Designing a minibinder against a rhodanese domain

The target is a rhodanese domain-containing protein from Geminocystis sp. NIES-3709: MISINVEELAVILTEENHEIQLIDVREESEAEIVFLPSFKLLPLSQYEQWRNQIKTILNPDLETIVMCHHGIRSANMCQWLISQGFTKVKNVSGGIDAYAIYIDSSISRY

The starting binder has 67 residues: QEEEEYELYIIEDFSPGDFIAEFEMVEDFGEVIEENDDEDLEEQFAEYAEMFLEQMEIYLEYLAENQ

Predicted structure:
Amino acid sequence: MISINVEELAVILTEENHEIQLIDVREESEAEIVFLPSFKLLPLSQYEQWRNQIKTILNPDLETIVMCHHGIRSANMCQWLISQGFTKVKNVSGGIDAYAIYIDSSISRY
Amino acid sequence: QEEEEYELYIIEDFSPGDFIAEFEMVEDFGEVIEENDDEDLEEQFAEYAEMFLEQMEIYLEYLAENQ
């Protein structure tokens, strides 16, 4: 599994490359506190609802970057995506909390 | 000290719904292995299963200590 840090994520966000798929696997209640608008929210706890549609929601051939609060839940998601045939999967090390600390101190931490 | 942070993040971040989903994800990965003869997938599954078991152990120990 490949990881990127939040500095690398910040560069990616400025590039606005629509061929890079950005997913946030936190709960909706967490997203109400803080959310990066370039990401699509796909709550991990709703796996049973979306698992059969993952290759419709996401393109397995495109780069997929996965984030959560501290990078642990998203690491689990990355492993599962690999099992589904995704070939370019990256985890955001430290999650949105690290992003708030090192990149954008104006967003809320919890 | 890093181990303590990791354990804290598991306790703080994972909901019961996350654990249920992850258990199901591990089971689904295991079904992929049974349907495919792919050594690379088997190695990835072993890594994933170990990671999940570690997370579950941390959570269950937390629950036992906080009853």

The site on the target combines loop residues, including L44, H69 and H70, with helical stretches from Y47 to R51 and from I72 to S83. The binder meets it with three helices. All structures and effects described here are predictions from a model, with no experiment behind them. Each mutant is made from the incumbent, the best design so far, and compared with it.

1. What happens if Y becomes D at position 9, in the binder's first helix? Result: The mutation is predicted to be strongly deleterious, and the starting design stays. Y9 lies against the target's H70 and I72, whereas the aspartate mutant cannot be placed reliably. Losing the ring's cover may matter in this design, but there are no new contacts from which to judge.

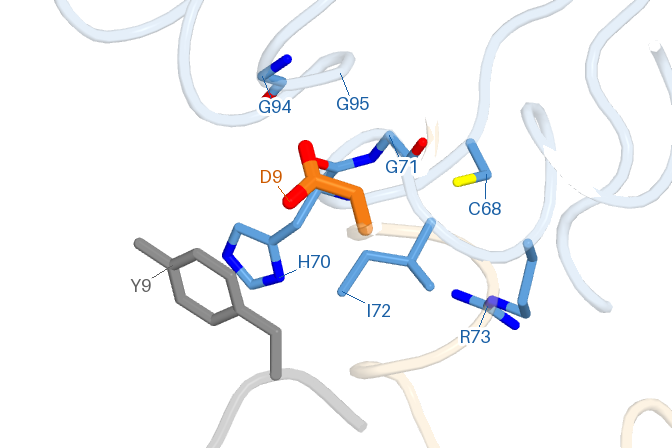
Y to D at position 9, overlaid on the earlier pose near target H70 and I72, with the old side chain gray, the new one orange and target residues blue. In every panel, a dashed line is a polar contact in that particular model; the text follows the consensus of the predictions, so the two can differ.

2. How does F to H at position 29, in the second helix, fare? Result: Computed binding goes down, and the incumbent is kept. F29 rests on the target's Q79 and S83. The more polar histidine finds no lasting partner, and the binder adopts a different pose, suggesting that the greasy ring helps seat it.

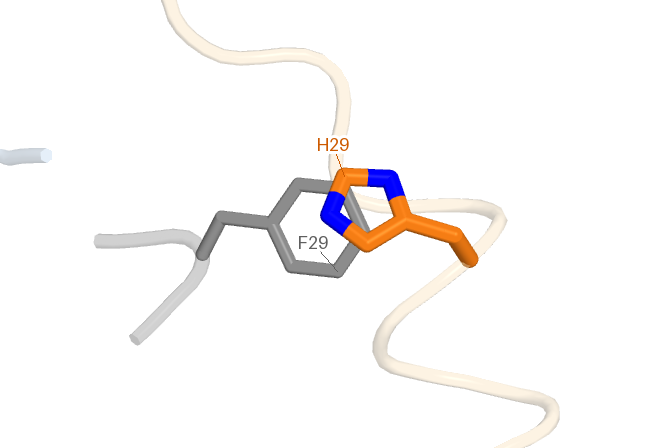
F to H at position 29, with the old binder overlaid on the new pose and no target residue near enough to draw.

3. What about E to I at position 22, also in the second helix? Result: This is predicted to boost binding, and the mutant becomes the incumbent. Isoleucine keeps the glutamate's contact with the target's L44 and N76 but gives up its hydrogen bond to N76. Elsewhere, binder Y48 gains a hydrogen bond to the N76 backbone, and binder D18 no longer nestles against target R73. A hydrocarbon side chain probably suits the neighboring leucine better than a charge that is costly to strip of water.

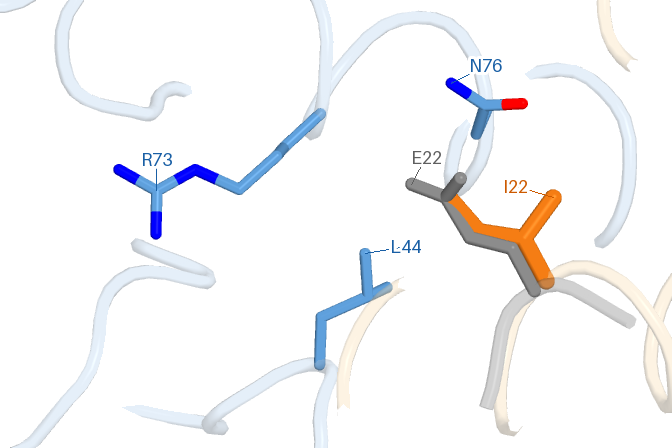
E to I at position 22, beside target L44, R73 and N76.

4. With I22 in place, what does Y to F at position 48, in the third helix, do? Result: It is expected to help, and F48 is carried forward with I22. Removing the hydroxyl removes the hydrogen bond to the target's N76 backbone, but the ring still lies along N76 and Q79 and now reaches W80. Binder D18 also gains contact with target L44, while binder F29 leaves target Q79. The added aromatic contact plausibly outweighs the lost bond.

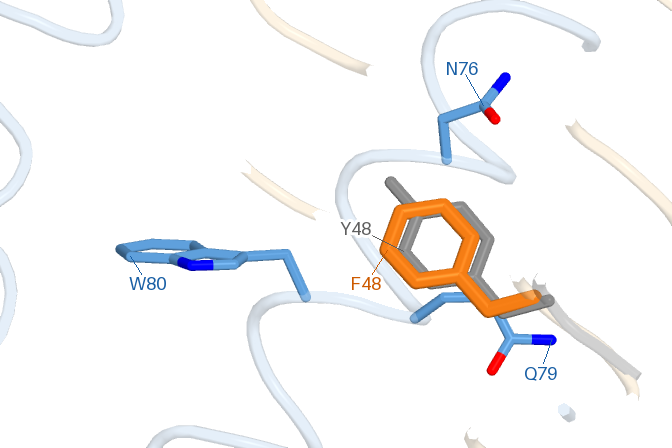
Y to F at position 48, beside target N76, Q79 and W80.

5. How does F to H at position 29 behave in this new background? Result: The mutant is less likely to bind, by the model, and is dropped. This time histidine touches the target's S83 just as phenylalanine does. The contacts do not explain the loss, though greater polarity is again a possible cause.

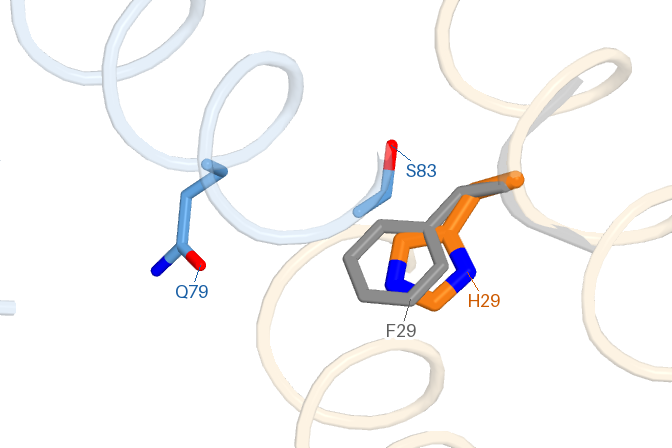
F to H at position 29, beside target Q79 and S83.

6. What if the first helix takes D to E at position 13? Result: The change is predicted to diminish binding, so D13 stays. Both acids hydrogen-bond to the target's H69 and H70, but glutamate replaces a backbone hydrogen bond involving target R73 with a salt bridge to it. Meanwhile binder D18 loses its own bridge to R73, and binder I10 loses contact with target I72. The longer acid seems to compete for the arginine and unsettle its neighbors.

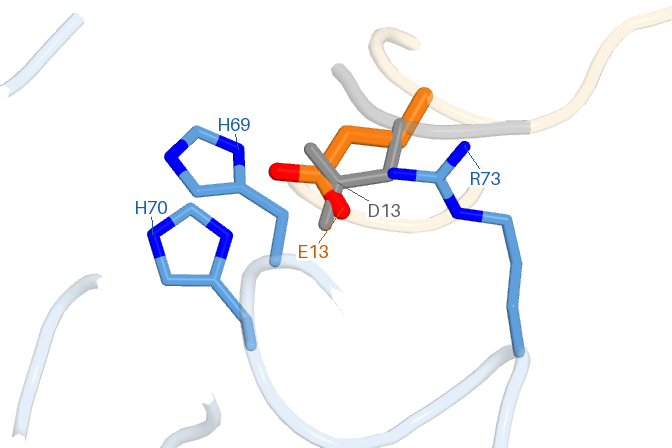
D to E at position 13, beside target H69, H70 and R73.

7. What follows from D to V at position 18, in the second helix? Result: Computed binding falls sharply, and the mutation is discarded. D18 touches the target's L44 and forms a salt bridge with R73, despite sitting near the like-charged E27. The model finds no convincing placement for the valine mutant. Losing the bridge probably costs more than removing the repulsion saves.

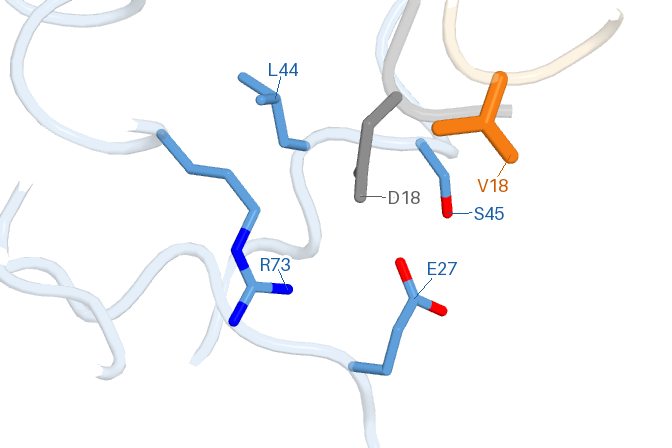
D to V at position 18, overlaid on the earlier pose near target E27, L44 and R73.

8. What does Y to D at position 9 do now that the binder carries I22 and F48? Result: It is predicted to be neutral, and the incumbent keeps Y9. Aspartate retains contact with the target's H70 and I72 and adds a hydrogen bond to H70. The same mutation was strongly deleterious in the starting design, so perhaps the improved interface holds the binder steady enough to accommodate it.

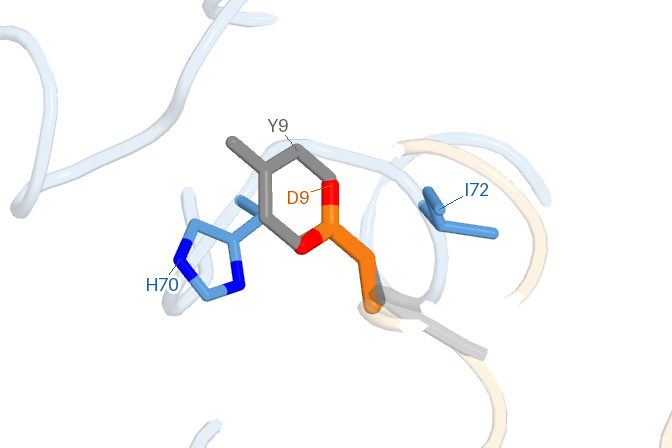
Y to D at position 9, beside target H70 and I72.

9. Does E to Q at position 24, in the second helix, make a difference? Result: Computed binding hardly moves, and E24 is retained. Glutamine still leans on the target's Y47 and removes the like-charge pairing with target E48. That repulsion appears to cost little, possibly because water screens it.

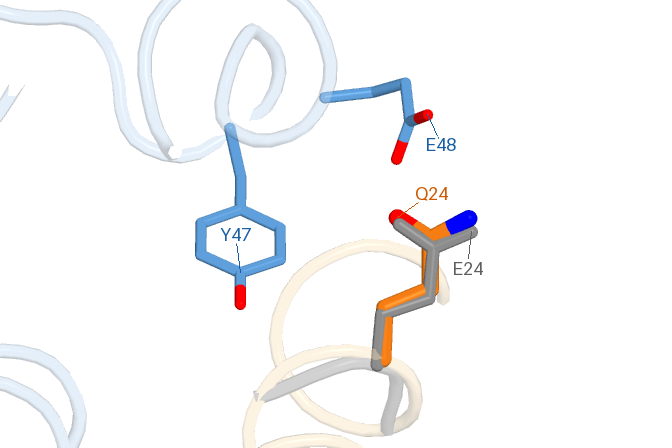
E to Q at position 24, beside target Y47 and E48.

10. One turn earlier, what comes of A to V at position 21? Result: The mutant is about as likely to bind, by the model, and is not adopted. Valine adds the target's L44 to alanine's contact with Y47. Farther along, binder D28 gains a hydrogen bond to target W80, and binder F29 and V32 pick up target Q79 and S83, respectively. However, binder D13 and D18 lose their bonds to target R73, and binder I22 leaves L44. Gains and losses seem to cancel.

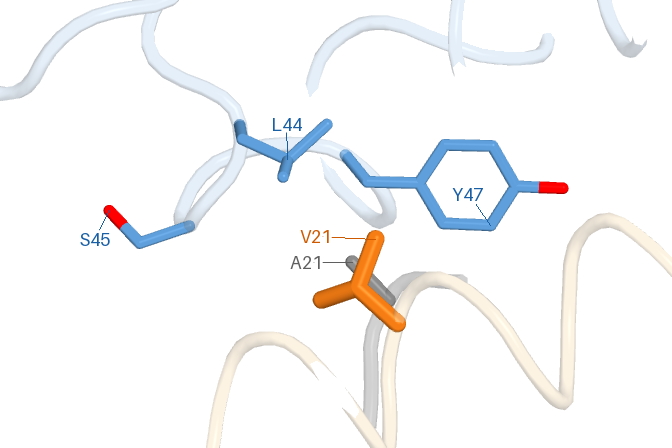
A to V at position 21, beside target L44, S45 and Y47.

11. And Q to N at position 44, in the third helix? Result: This is expected neither to help nor to hurt, so Q44 remains. Either amide touches the target's I82, suggesting that the exact length matters little.

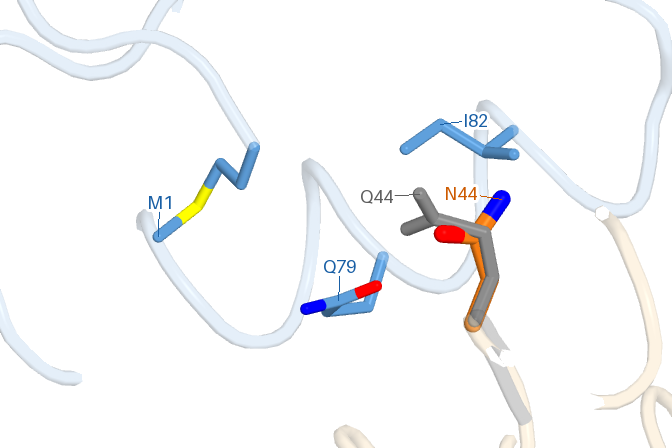
Q to N at position 44, near target Q79 and I82.

12. What is the effect of F to K at position 29? Result: It is expected to hurt badly, and F29 stays. Lysine still reaches the target's S83, but binder Q44 loses contact with target I82. Taken with the histidine mutants, this suggests that the position needs a nonpolar ring and that merely reaching S83 is not enough.

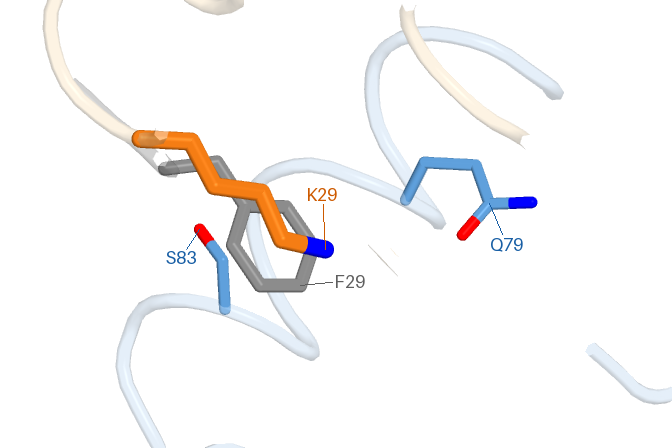
F to K at position 29, beside target Q79 and S83.

13. How does the binder take E to A at position 47, in its third helix? Result: Predicted binding is essentially unchanged, as is the incumbent. The glutamate only grazes the target's Q79, and alanine has no persistent contact, so there is apparently little to lose.

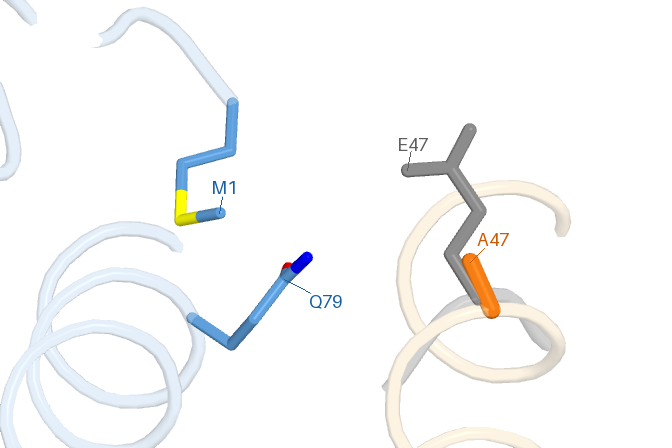
E to A at position 47, near target M1 and Q79.

14. What happens with D to S at position 13? Result: The mutation is predicted to be deleterious and is left behind. Aspartate's hydrogen bonds with the target's H69, H70 and R73 give way to glancing contacts. Since serine is shorter and uncharged, and the longer glutamate also fares worse, both reach and charge probably matter.

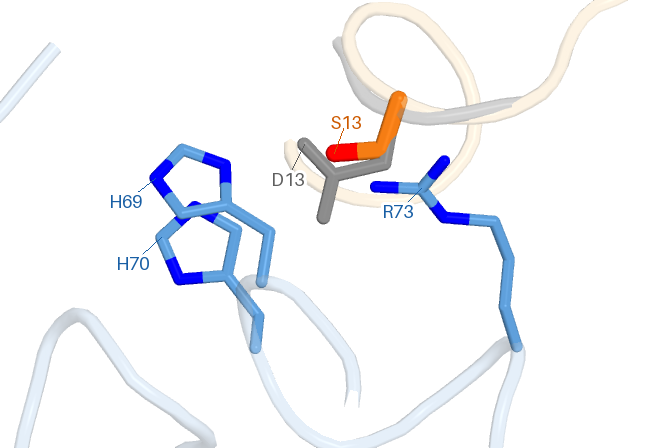
D to S at position 13, beside target H69, H70 and R73.

15. What about M to V at position 51, in the third helix? Result: A neutral effect is predicted, and M51 is kept. Methionine lies across the target's A75 and N76, while the shorter valine makes no regular contact, and binder F48 loses target W80. New contacts may compensate, as binder D18, A21 and F29 settle against target R73, L44 and Q79, respectively.

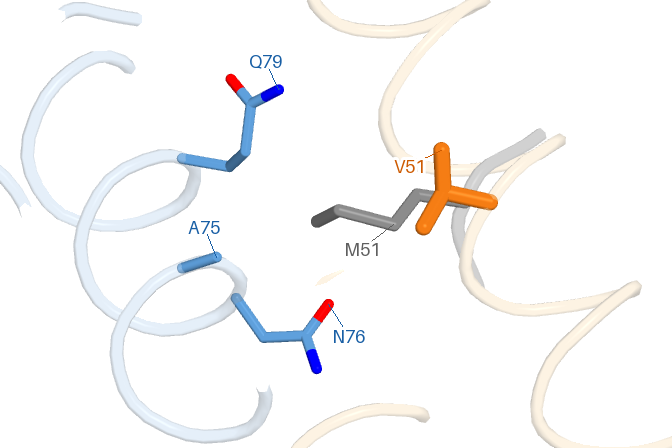
M to V at position 51, near target A75, N76 and Q79.

16. Does I to V at position 10, in the first helix, matter? Result: Computed binding stays roughly level, and the incumbent holds. Valine meets the target's I72 as isoleucine does, so a slightly smaller hydrophobic group seems sufficient.

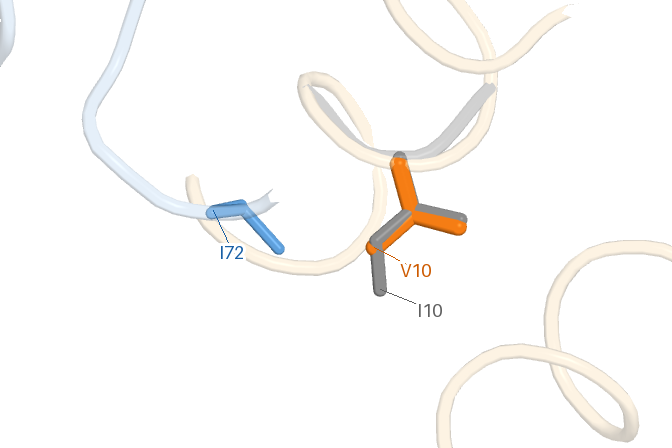
I to V at position 10, beside target I72.

17. What does M to R at position 25, in the second helix, do? Result: It is predicted to diminish binding greatly, and M25 stays. Methionine sits among the target's L44, Y47, W50 and W80, while the arginine mutant yields no trustworthy complex. This largely nonpolar pocket probably cannot accommodate a bulky, charged group.

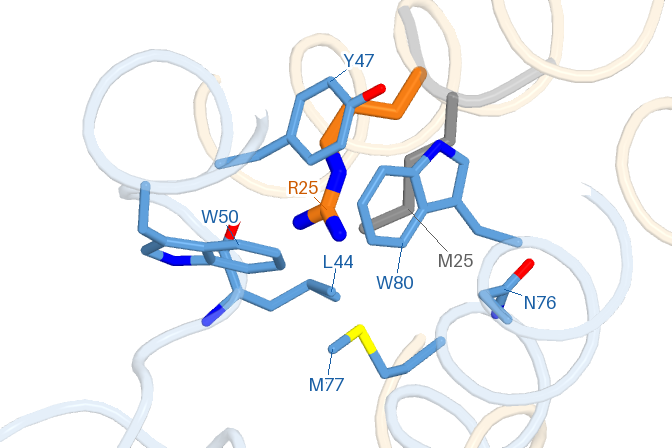
M to R at position 25, overlaid on the earlier pose near target L44, Y47, W50 and W80.

The best design overall carries E to I at position 22 and Y to F at position 48. It is far more likely to bind than the start, by the model, and its interface is predicted with confidence. Its sequence is: QEEEEYELYIIEDFSPGDFIAIFEMVEDFGEVIEENDDEDLEEQFAEFAEMFLEQMEIYLEYLAENQ

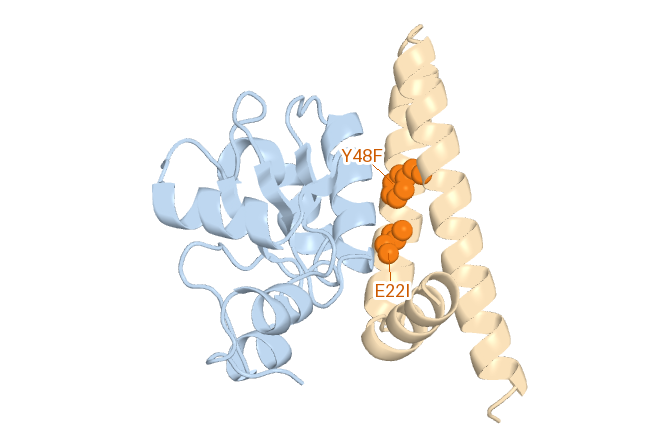
The final complex, with the target pale blue, the binder pale orange and the side chains that differ from the start as orange spheres.

So what does this target want from a binder? The predictions favor a hydrophobic center, with binder M25 in the pocket of target L44, Y47, W50 and W80. Around it they favor binder I22 against target L44 and N76, F48 against target N76, Q79 and W80, and F29 at target S83. At positions 22 and 48, a nonpolar side chain is preferred even at the price of a hydrogen bond.

They also favor two aspartates on the binder: D13 for the target's H69 and H70, and D18 for its R73. Binder Y6, F14, D28 and Q55 make further contacts, but their importance is untested. Binder positions 10, 21, 24, 44, 47 and 51 tolerate the single changes tried, while position 9 accepts aspartate only in the improved background.

The predictions argue against arginine at binder position 25, histidine or lysine at 29, glutamate or serine at 13, and giving up the acid at 18 for valine.